The target is peptidase M15A from Synergistota, possibly a single domain of the full protein.

Target sequence: MPINDIRLSPHFKLKEFQCRCCGTVKIHPMLLEALERLRELWGNPIVITSGYRCANHNREVGGAKESRHMKGFAVDVVCIASEQARVSKLAREAGFDQAIPYGVRNFIHLGVWPKD

Starting binder, a 73-residue minibinder: QVKKKLEKAFKKYSKRHFKILAAFYGQLKKLQQQLQQTDDPEEFKEILKVFRVLKPIFLLFVEYAIKKLRRAA

The predicted pose of the binder on its target:
């Protein structure tokens, strides 16, 4: 009985956001909204490689102490270098205030900052 | 014209938020029914673990939806 096999929206399940280390999960609805908008704008499947990170996992991967991944406000998504500029622009249009491309590692860090 | 733009934005936001909430509520309702129907203690514990993870997330989604409605009003 997978704890995170719940469908949240047309393109995303809860398990896609679970911590790789412990399997627990946090996700803010603003992040999910922005991801669905990005999916619509980009038109391609979004593959999440990192979602929620617990404190131990964030430390193991060298994440910042105030990482948005630890709050359920960020994801890393697969994106080849040649598309990163376009996808970063679309992500900002979708509502992400953080879009940090990592060309050599073929992913983009995407973050939101909920204000309440 | 301004009134029409506001009504369109409110309708778009509320439809999206209610679809997400309805799906989430349906999942929680299924879990609640499973808890009532299972007589296996280990299955009960596993379902309860899922429920305990999902409930705080659902409440956060509800809170966010309420704030969106208040902002649109």
């Amino acid at each position: 009985m997978p704890i995170n096999d719940i469908r949240l929206s047309p393109h995303f399940k809860l398990k896609e956001f679970q911590c790789r280390c412990c399997g627990t999960v946090k996700i803010h609805p603003m992040l999910l909204e922005a991801l669905e908008r990005l999916r619509e704008l980009w038109g391609n499947p979004i593959v999440i490689t990192s979602g929620y990170r617990c404190a131990n996992h964030n430390r193991e991967v060298g994440g910042a102490k105030e990482s948005r991944h630890m709050k359920g406000f960020a994801v890393d998504v697969v994106c080849i270098a040649s598309e990163q500029a376009r996808v970063s622009k679309l992500a900002r249009e979708a509502g992400f205030d953080q879009a940090i491309p990592y060309g050599v590692r073929n992913f983009i860090h995407l973050g939101v900052w909920p204000k309440d | 014209q301004v009134k029409k733009k506001l009504e369109k934005a409110f309708k778009k936001y509320s439809k999206r938020h209610f679809k997400i909430l309805a799906a989430f509520y349906g999942q929680l309702k299924k879990l609640q029914q499973q808890l009532q129907q299972t007589d296996d203690p280990e299955e009960f514990k596993e379902i309860l673990k899922v429920f305990r993870v999902l409930k705080p997330i659902f409440l956060l989604f509800v809170e966010y939806a309420i704030k969106k409605l208040r902002r649109a009003a």

The site pairs the target's N-terminal loop, including M1, I3, I6 and L8, with a helix that presents P29, M30 and L32 beside the charged E33, E36 and R37. The binder lays two helices across it. The first puts F24 and Q27 on the loop and H17 on target E33, while the second runs from I47 at the target's N-terminus to F61 and Y64 around target P29.

All structures and outcomes here are computed, not measured in an assay. Each variant is built on the current lead, the best design so far, and compared with it.

## Variant 1: F24→Y, F61→W, K67→V

In the starting binder, F24 rests on target L8, F61 on target P29 and L32, and K67 on target D116. With these mutations, the binder likely ranks far below the current lead, and all three are dropped.

No reliable pose emerges, so there are no new contacts to read. Enlarging two interface rings may overcrowd a close fit, but the mutations cannot be separated.

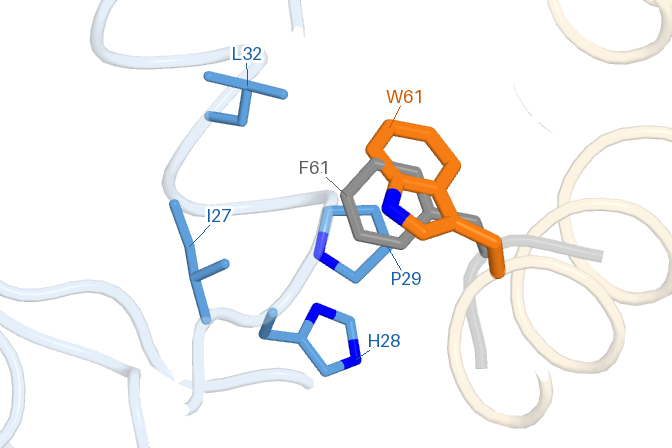
F61→W near target I27, H28, P29 and L32, with the old side chain gray, the new one orange and target residues blue. These views use one predicted model apiece and draw its polar contacts as dashes; the text follows the consensus of the predictions, so the two can differ.

## Variant 2: Q27→S, A72→L

Binder Q27 lies against target I6, while A72, near the C-terminus, has no lasting contact. The predicted affinity comes out ahead, and this pair gives us a new lead.

S27 hydrogen-bonds to the backbone of target R7, and L72 stays off the target. Binder I20 gains contact with target E33 and E36, and A23 with target S9, although Y64 loses its hydrogen bond to E33. The short serine plausibly lets the first helix settle closer to the loop, though it is not tested alone.

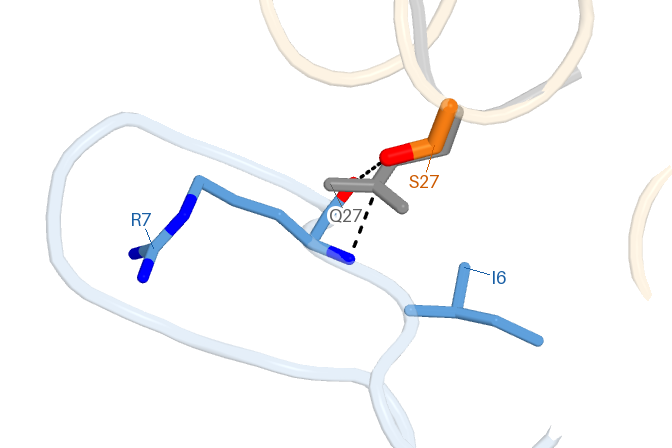
Q27→S beside target I6 and R7, with the old binder laid onto the new pose.

## Variant 3: E46→Y, R71→P

Binder E46 only grazes target I3, and R71 forms a salt bridge with target D116. The variant shows essentially unchanged binding in the prediction, so the lead stays.

Y46 now leans on I3, while P71 gives up the bridge. Either the gain and loss cancel, or neither peripheral contact matters much.

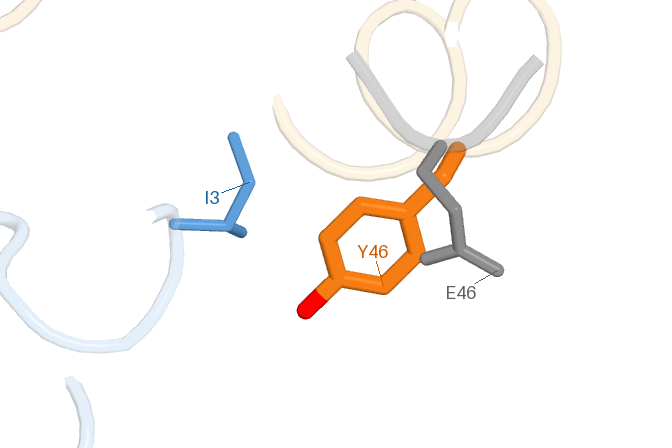
E46→Y next to target I3.

## Variant 4: I20→A, L60→F

Binder I20 sits centrally among target S9, L32, E33 and E36, and L60 covers target P29. These substitutions sharply reduce predicted affinity and are discarded.

The model cannot place the binder with confidence. Alanine would leave a gap between the target's loop and helix, and phenylalanine might crowd P29; either or both could be responsible.

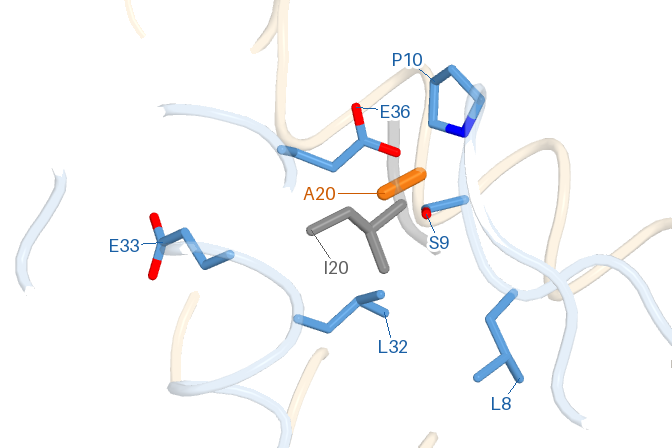
I20→A among target L8, S9, P10, L32, E33 and E36.

## Variant 5: Y64→A

Binder Y64, on the second helix, spreads over target H28, P29 and M30. With alanine there, the binder likely ranks below the current lead, which keeps its tyrosine.

A64 makes no persistent contact. This is a clean single mutation, and the cost probably reflects the lost aromatic cover over the start of the target helix.

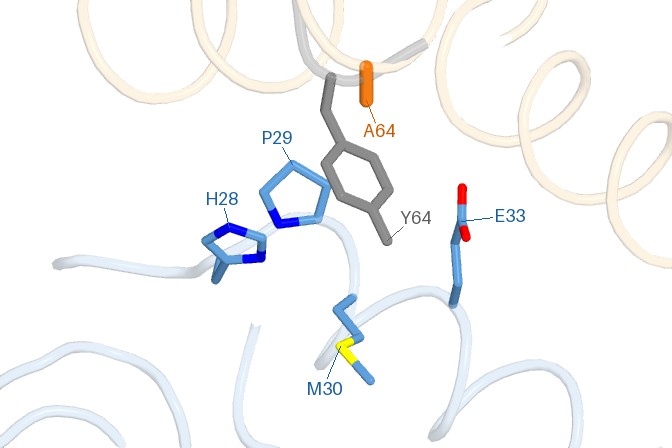
Y64→A opposite target H28, P29, M30 and E33.

## Variant 6: Q34→V, I57→D

Binder Q34 hydrogen-bonds to the backbone of target M1, and I57 brushes target V25 and I27. The computed affinity comes out far behind, and neither mutation is kept.

There is no trustworthy pose to inspect. I suspect the aspartate, since a charge is costly to bury beside hydrophobic residues, but valine also removes a hydrogen-bonding group and is a poorer helix former.

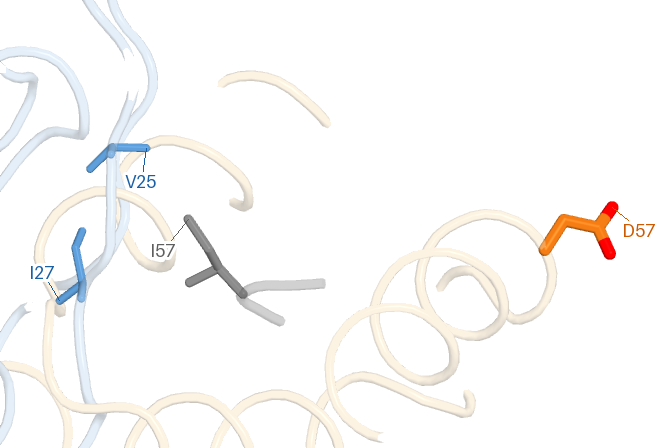
I57→D near target V25 and I27, with the variant laid onto the earlier design's pose.

## Variant 7: R16→Y, I20→F, F24→L

Binder R16 lies along target E36 and the like-charged R37, and forms a salt bridge with target E40. I20 occupies its central position and F24 touches target L8. Predicted binding is about the same, and the lead is retained.

The pose, however, shifts. Y16 meets target P10, F20 takes over L8, and L24 moves to target I6. Binder K5 and L6 reach target L41, with L6 also on R37, while the hydrogen bonds from binder H17 and S27 disappear. The new arrangement apparently compensates, so it says little about these side chains in the original pose.

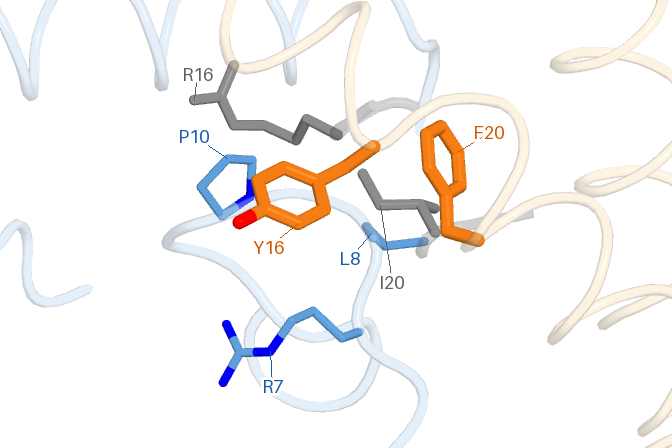
I20→F and R16→Y near target R7, L8 and P10, with the old binder laid onto the new pose.

## Variant 8: I20→F, E46→D, R71→D

Binder I20 again starts on target S9, L32, E33 and E36, with E46 at the edge of target I3 and R71 paired with target D116. The mutations reduce modelled affinity and are not carried forward.

F20 reaches target P10 but loses L32, and neither aspartate holds a contact. Binder Y64 regains its hydrogen bond to E33, while H17 loses its own and A23 leaves S9. The ring may fit the central space poorly, though swapping the D116 bridge for a like charge could contribute.

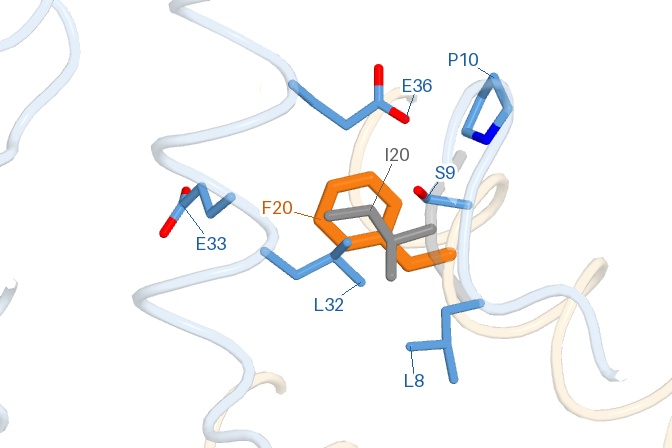
I20→F among target L8, S9, P10, L32, E33 and E36.

## Variant 9: Y13→S

Binder Y13, on the first helix, presses against target E33. With serine in its place, the binder likely ranks above the current lead and replaces it.

S13 has no stable contact in this model, but binder Y64 recovers its hydrogen bond to E33. The benefit may be indirect: removing a bulky ring could free the glutamate to meet polar partners.

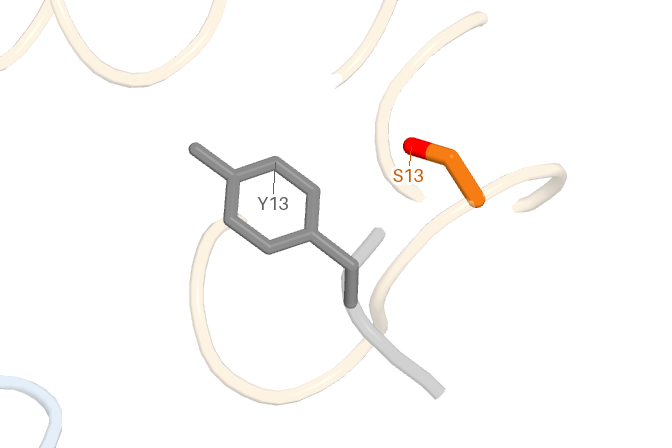
Y13→S with the old binder laid onto the new pose and no target residue close enough to draw.

## Variant 10: A9→R, A23→T

Binder A9 makes no regular contact, while A23 touches target S9. The predicted affinity comes out ahead, and both mutations enter the lead.

T23 extends across target R7, L8 and S9, whereas binder R9 remains off the target. Binder I47 also picks up target I3, and Y64 lies against E33. A slightly larger, branched side chain filling space along the loop is the likelier explanation, although the arginine could act indirectly.

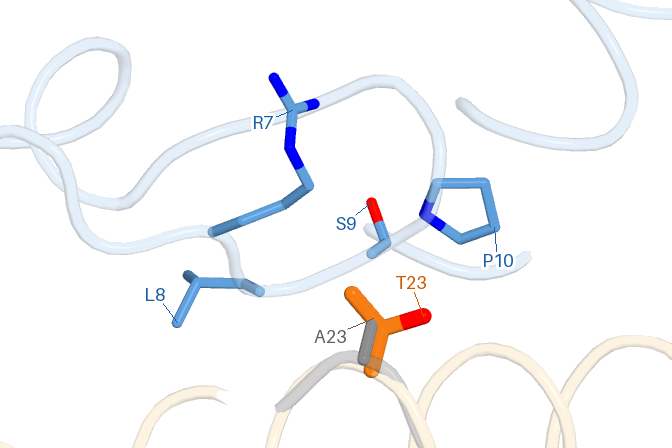
A23→T against target R7, L8, S9 and P10.

## Variant 11: F10→L, H17→T, F18→M

Binder F10 and F18 have no sustained target contact, and H17 now only skims target P29 and E33. The variant shows no real change in computed binding and is set aside.

T17 hydrogen-bonds to E33, and L10 and M18 remain uninvolved. On the second helix, L60 and F61 lose target H28, and F61 also loses I27. The added hydrogen bond may be offset by that looser packing.

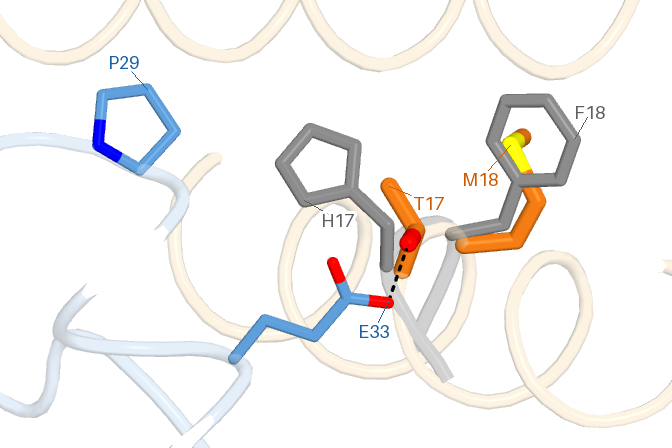
H17→T and F18→M, with target P29 and E33.

## Variant 12: I20→L, K68→R

Both mutations are conservative. Binder I20 contacts target S9, L32, E33 and E36, and K68 forms a salt bridge with E33. Together the substitutions greatly reduce predicted affinity, and the lead stands.

R68 preserves the bridge, but L20 no longer reaches E36. Binder R16 also loses E36, F61 loses target I27, and a hydrogen bond that S13 makes to E33 in the current lead is gone. Leucine branches farther from the backbone than isoleucine, which may unsettle the central fit, though the arginine may share the cost.

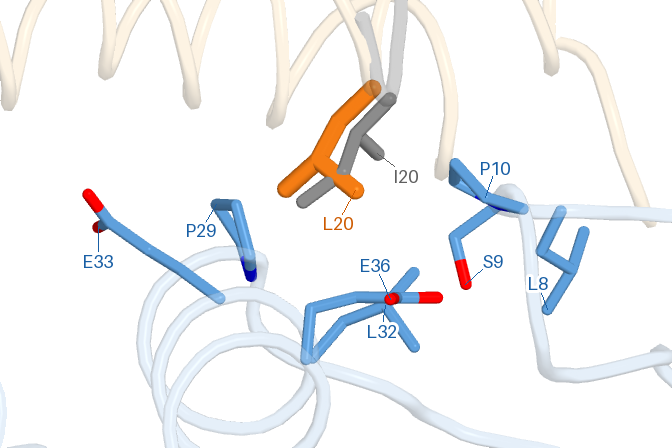
I20→L among target L8, S9, P10, P29, L32, E33 and E36.

## Variant 13: K68→R, R71→Y

Binder K68 pairs with target E33, while R71 has no dependable contact in this lead. With these mutations, the binder likely ranks below the current lead, so both are dropped.

R68 again keeps the bridge and Y71 finds no partner, but binder Y64 no longer lies against E33. Both variants carrying R68 fall behind, hinting that its broader head group suits this spot less well. The larger drop in variant 12 suggests an additional penalty from L20, though neither is isolated.

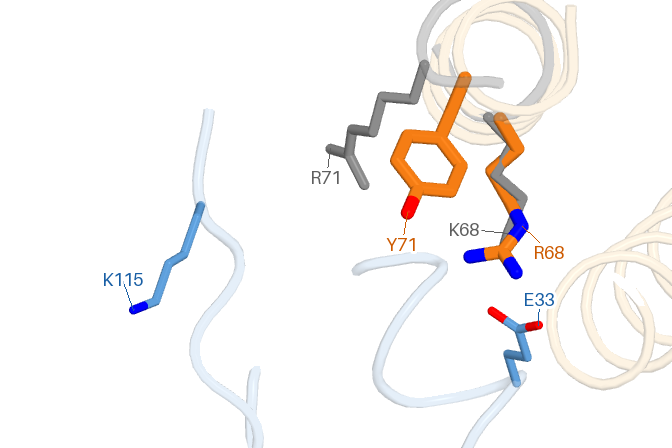
K68→R and R71→Y, with target E33 and K115.

## Variant 14: L54→G

Binder L54, in the middle of the second helix, nestles against target I6 and L14. The modelled affinity of the glycine variant comes out behind, and leucine stays.

G54 retains only a glancing contact with L14. Binder I20 loses target E36 and I47 loses target I3, despite gains for H17 on E33 and R71 on D116. Glycine probably both empties a hydrophobic space and loosens the helix.

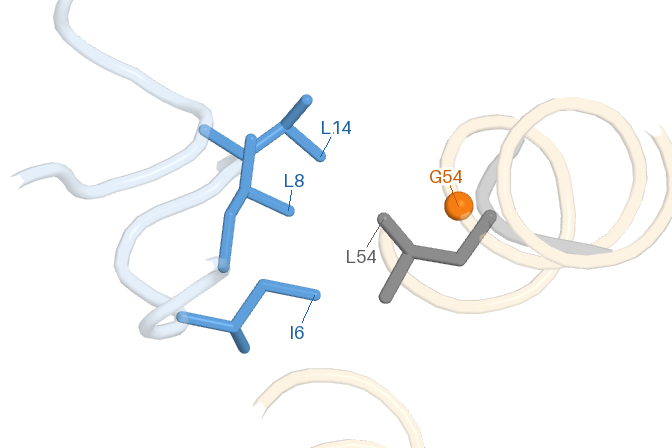
L54→G near target I6, L8 and L14.

## Variant 15: T23→V

Binder T23 lies along target R7, L8 and S9. The valine variant shows much the same predicted binding, so threonine is retained.

V23 keeps those contacts and adds target P10, while binder I47 slips off target I3. The two side chains have nearly the same shape, which suggests that branched bulk matters here more than the hydroxyl.

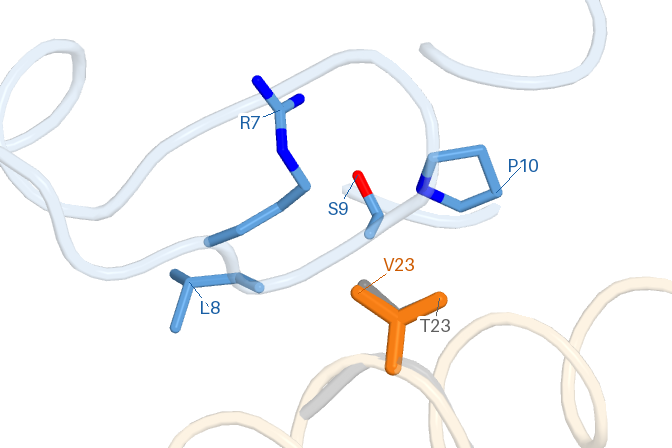
T23→V against target R7, L8, S9 and P10.

## Variant 16: H17→M, Q34→M, L60→H

Binder H17 is only marginally in contact with target P29 and E33, as is Q34 with target M1, while L60 covers target H28 and P29. The substitutions enhance predicted affinity, and all three are kept.

M17 settles on E33, M34 rests on M1, and H60 maintains both of leucine's contacts. Binder L54 trades target I6 for L8, and R71 bridges to D116, while Y64 packs less against E33 but keeps its hydrogen bond. The flexible methionines plausibly turn glancing contacts into useful ones, though no single mutation can take the credit.

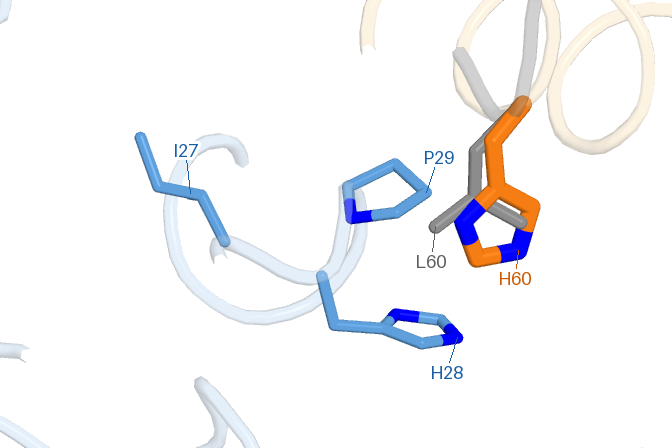
L60→H beside target I27, H28 and P29.

## What the target wants

Variant 16 is the best design overall, with a confidently modelled interface and predicted binding far better than the start. It carries A9→R, Y13→S, H17→M, A23→T, Q27→S, Q34→M, L60→H and A72→L.

Final binder: QVKKKLEKRFKKSSKRMFKILATFYGSLKKLQQMLQQTDDPEEFKEILKVFRVLKPIFLHFVEYAIKKLRRLA

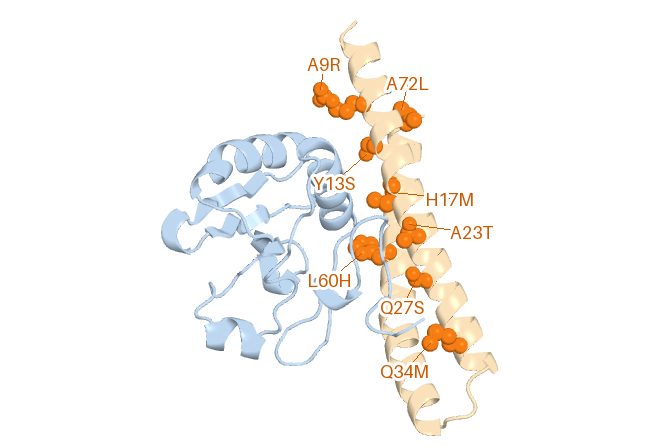
The whole final complex, with the target pale blue, the binder pale orange and side chains that differ from the start as orange spheres.

The predictions favor a close-fitting, largely hydrophobic centre. Binder position 20 appears to want isoleucine between the target's loop and helix, as no variant replacing it improves on the lead. Single mutations support a substantial hydrophobic side chain at 54, against target L8 and L14, and tyrosine at 64, over target H28, P29 and M30. The best design also keeps F24 on target L8 and F61 on P29 and L32, with histidine accommodated at 60.

Along the target's N-terminal loop, the models favor serine at binder position 27 to reach the R7 backbone, threonine or valine at 23, and nonpolar partners such as M34, I47 and V50 for target M1 and I3. Around target E33, they favor a small residue at 13, with M17, the Y64 hydroxyl and K68 surrounding the glutamate. Binder R16 and R71 add salt bridges at the rim, though the one from R71 comes and goes.

The clearest things to avoid, by these predictions, are stripping the side chains at binder positions 54 and 64 and putting a bulky ring at 13. Larger rings at 24 and 61, a charge at 57 and arginine at 68 also look unfavorable, but each is seen only alongside other mutations.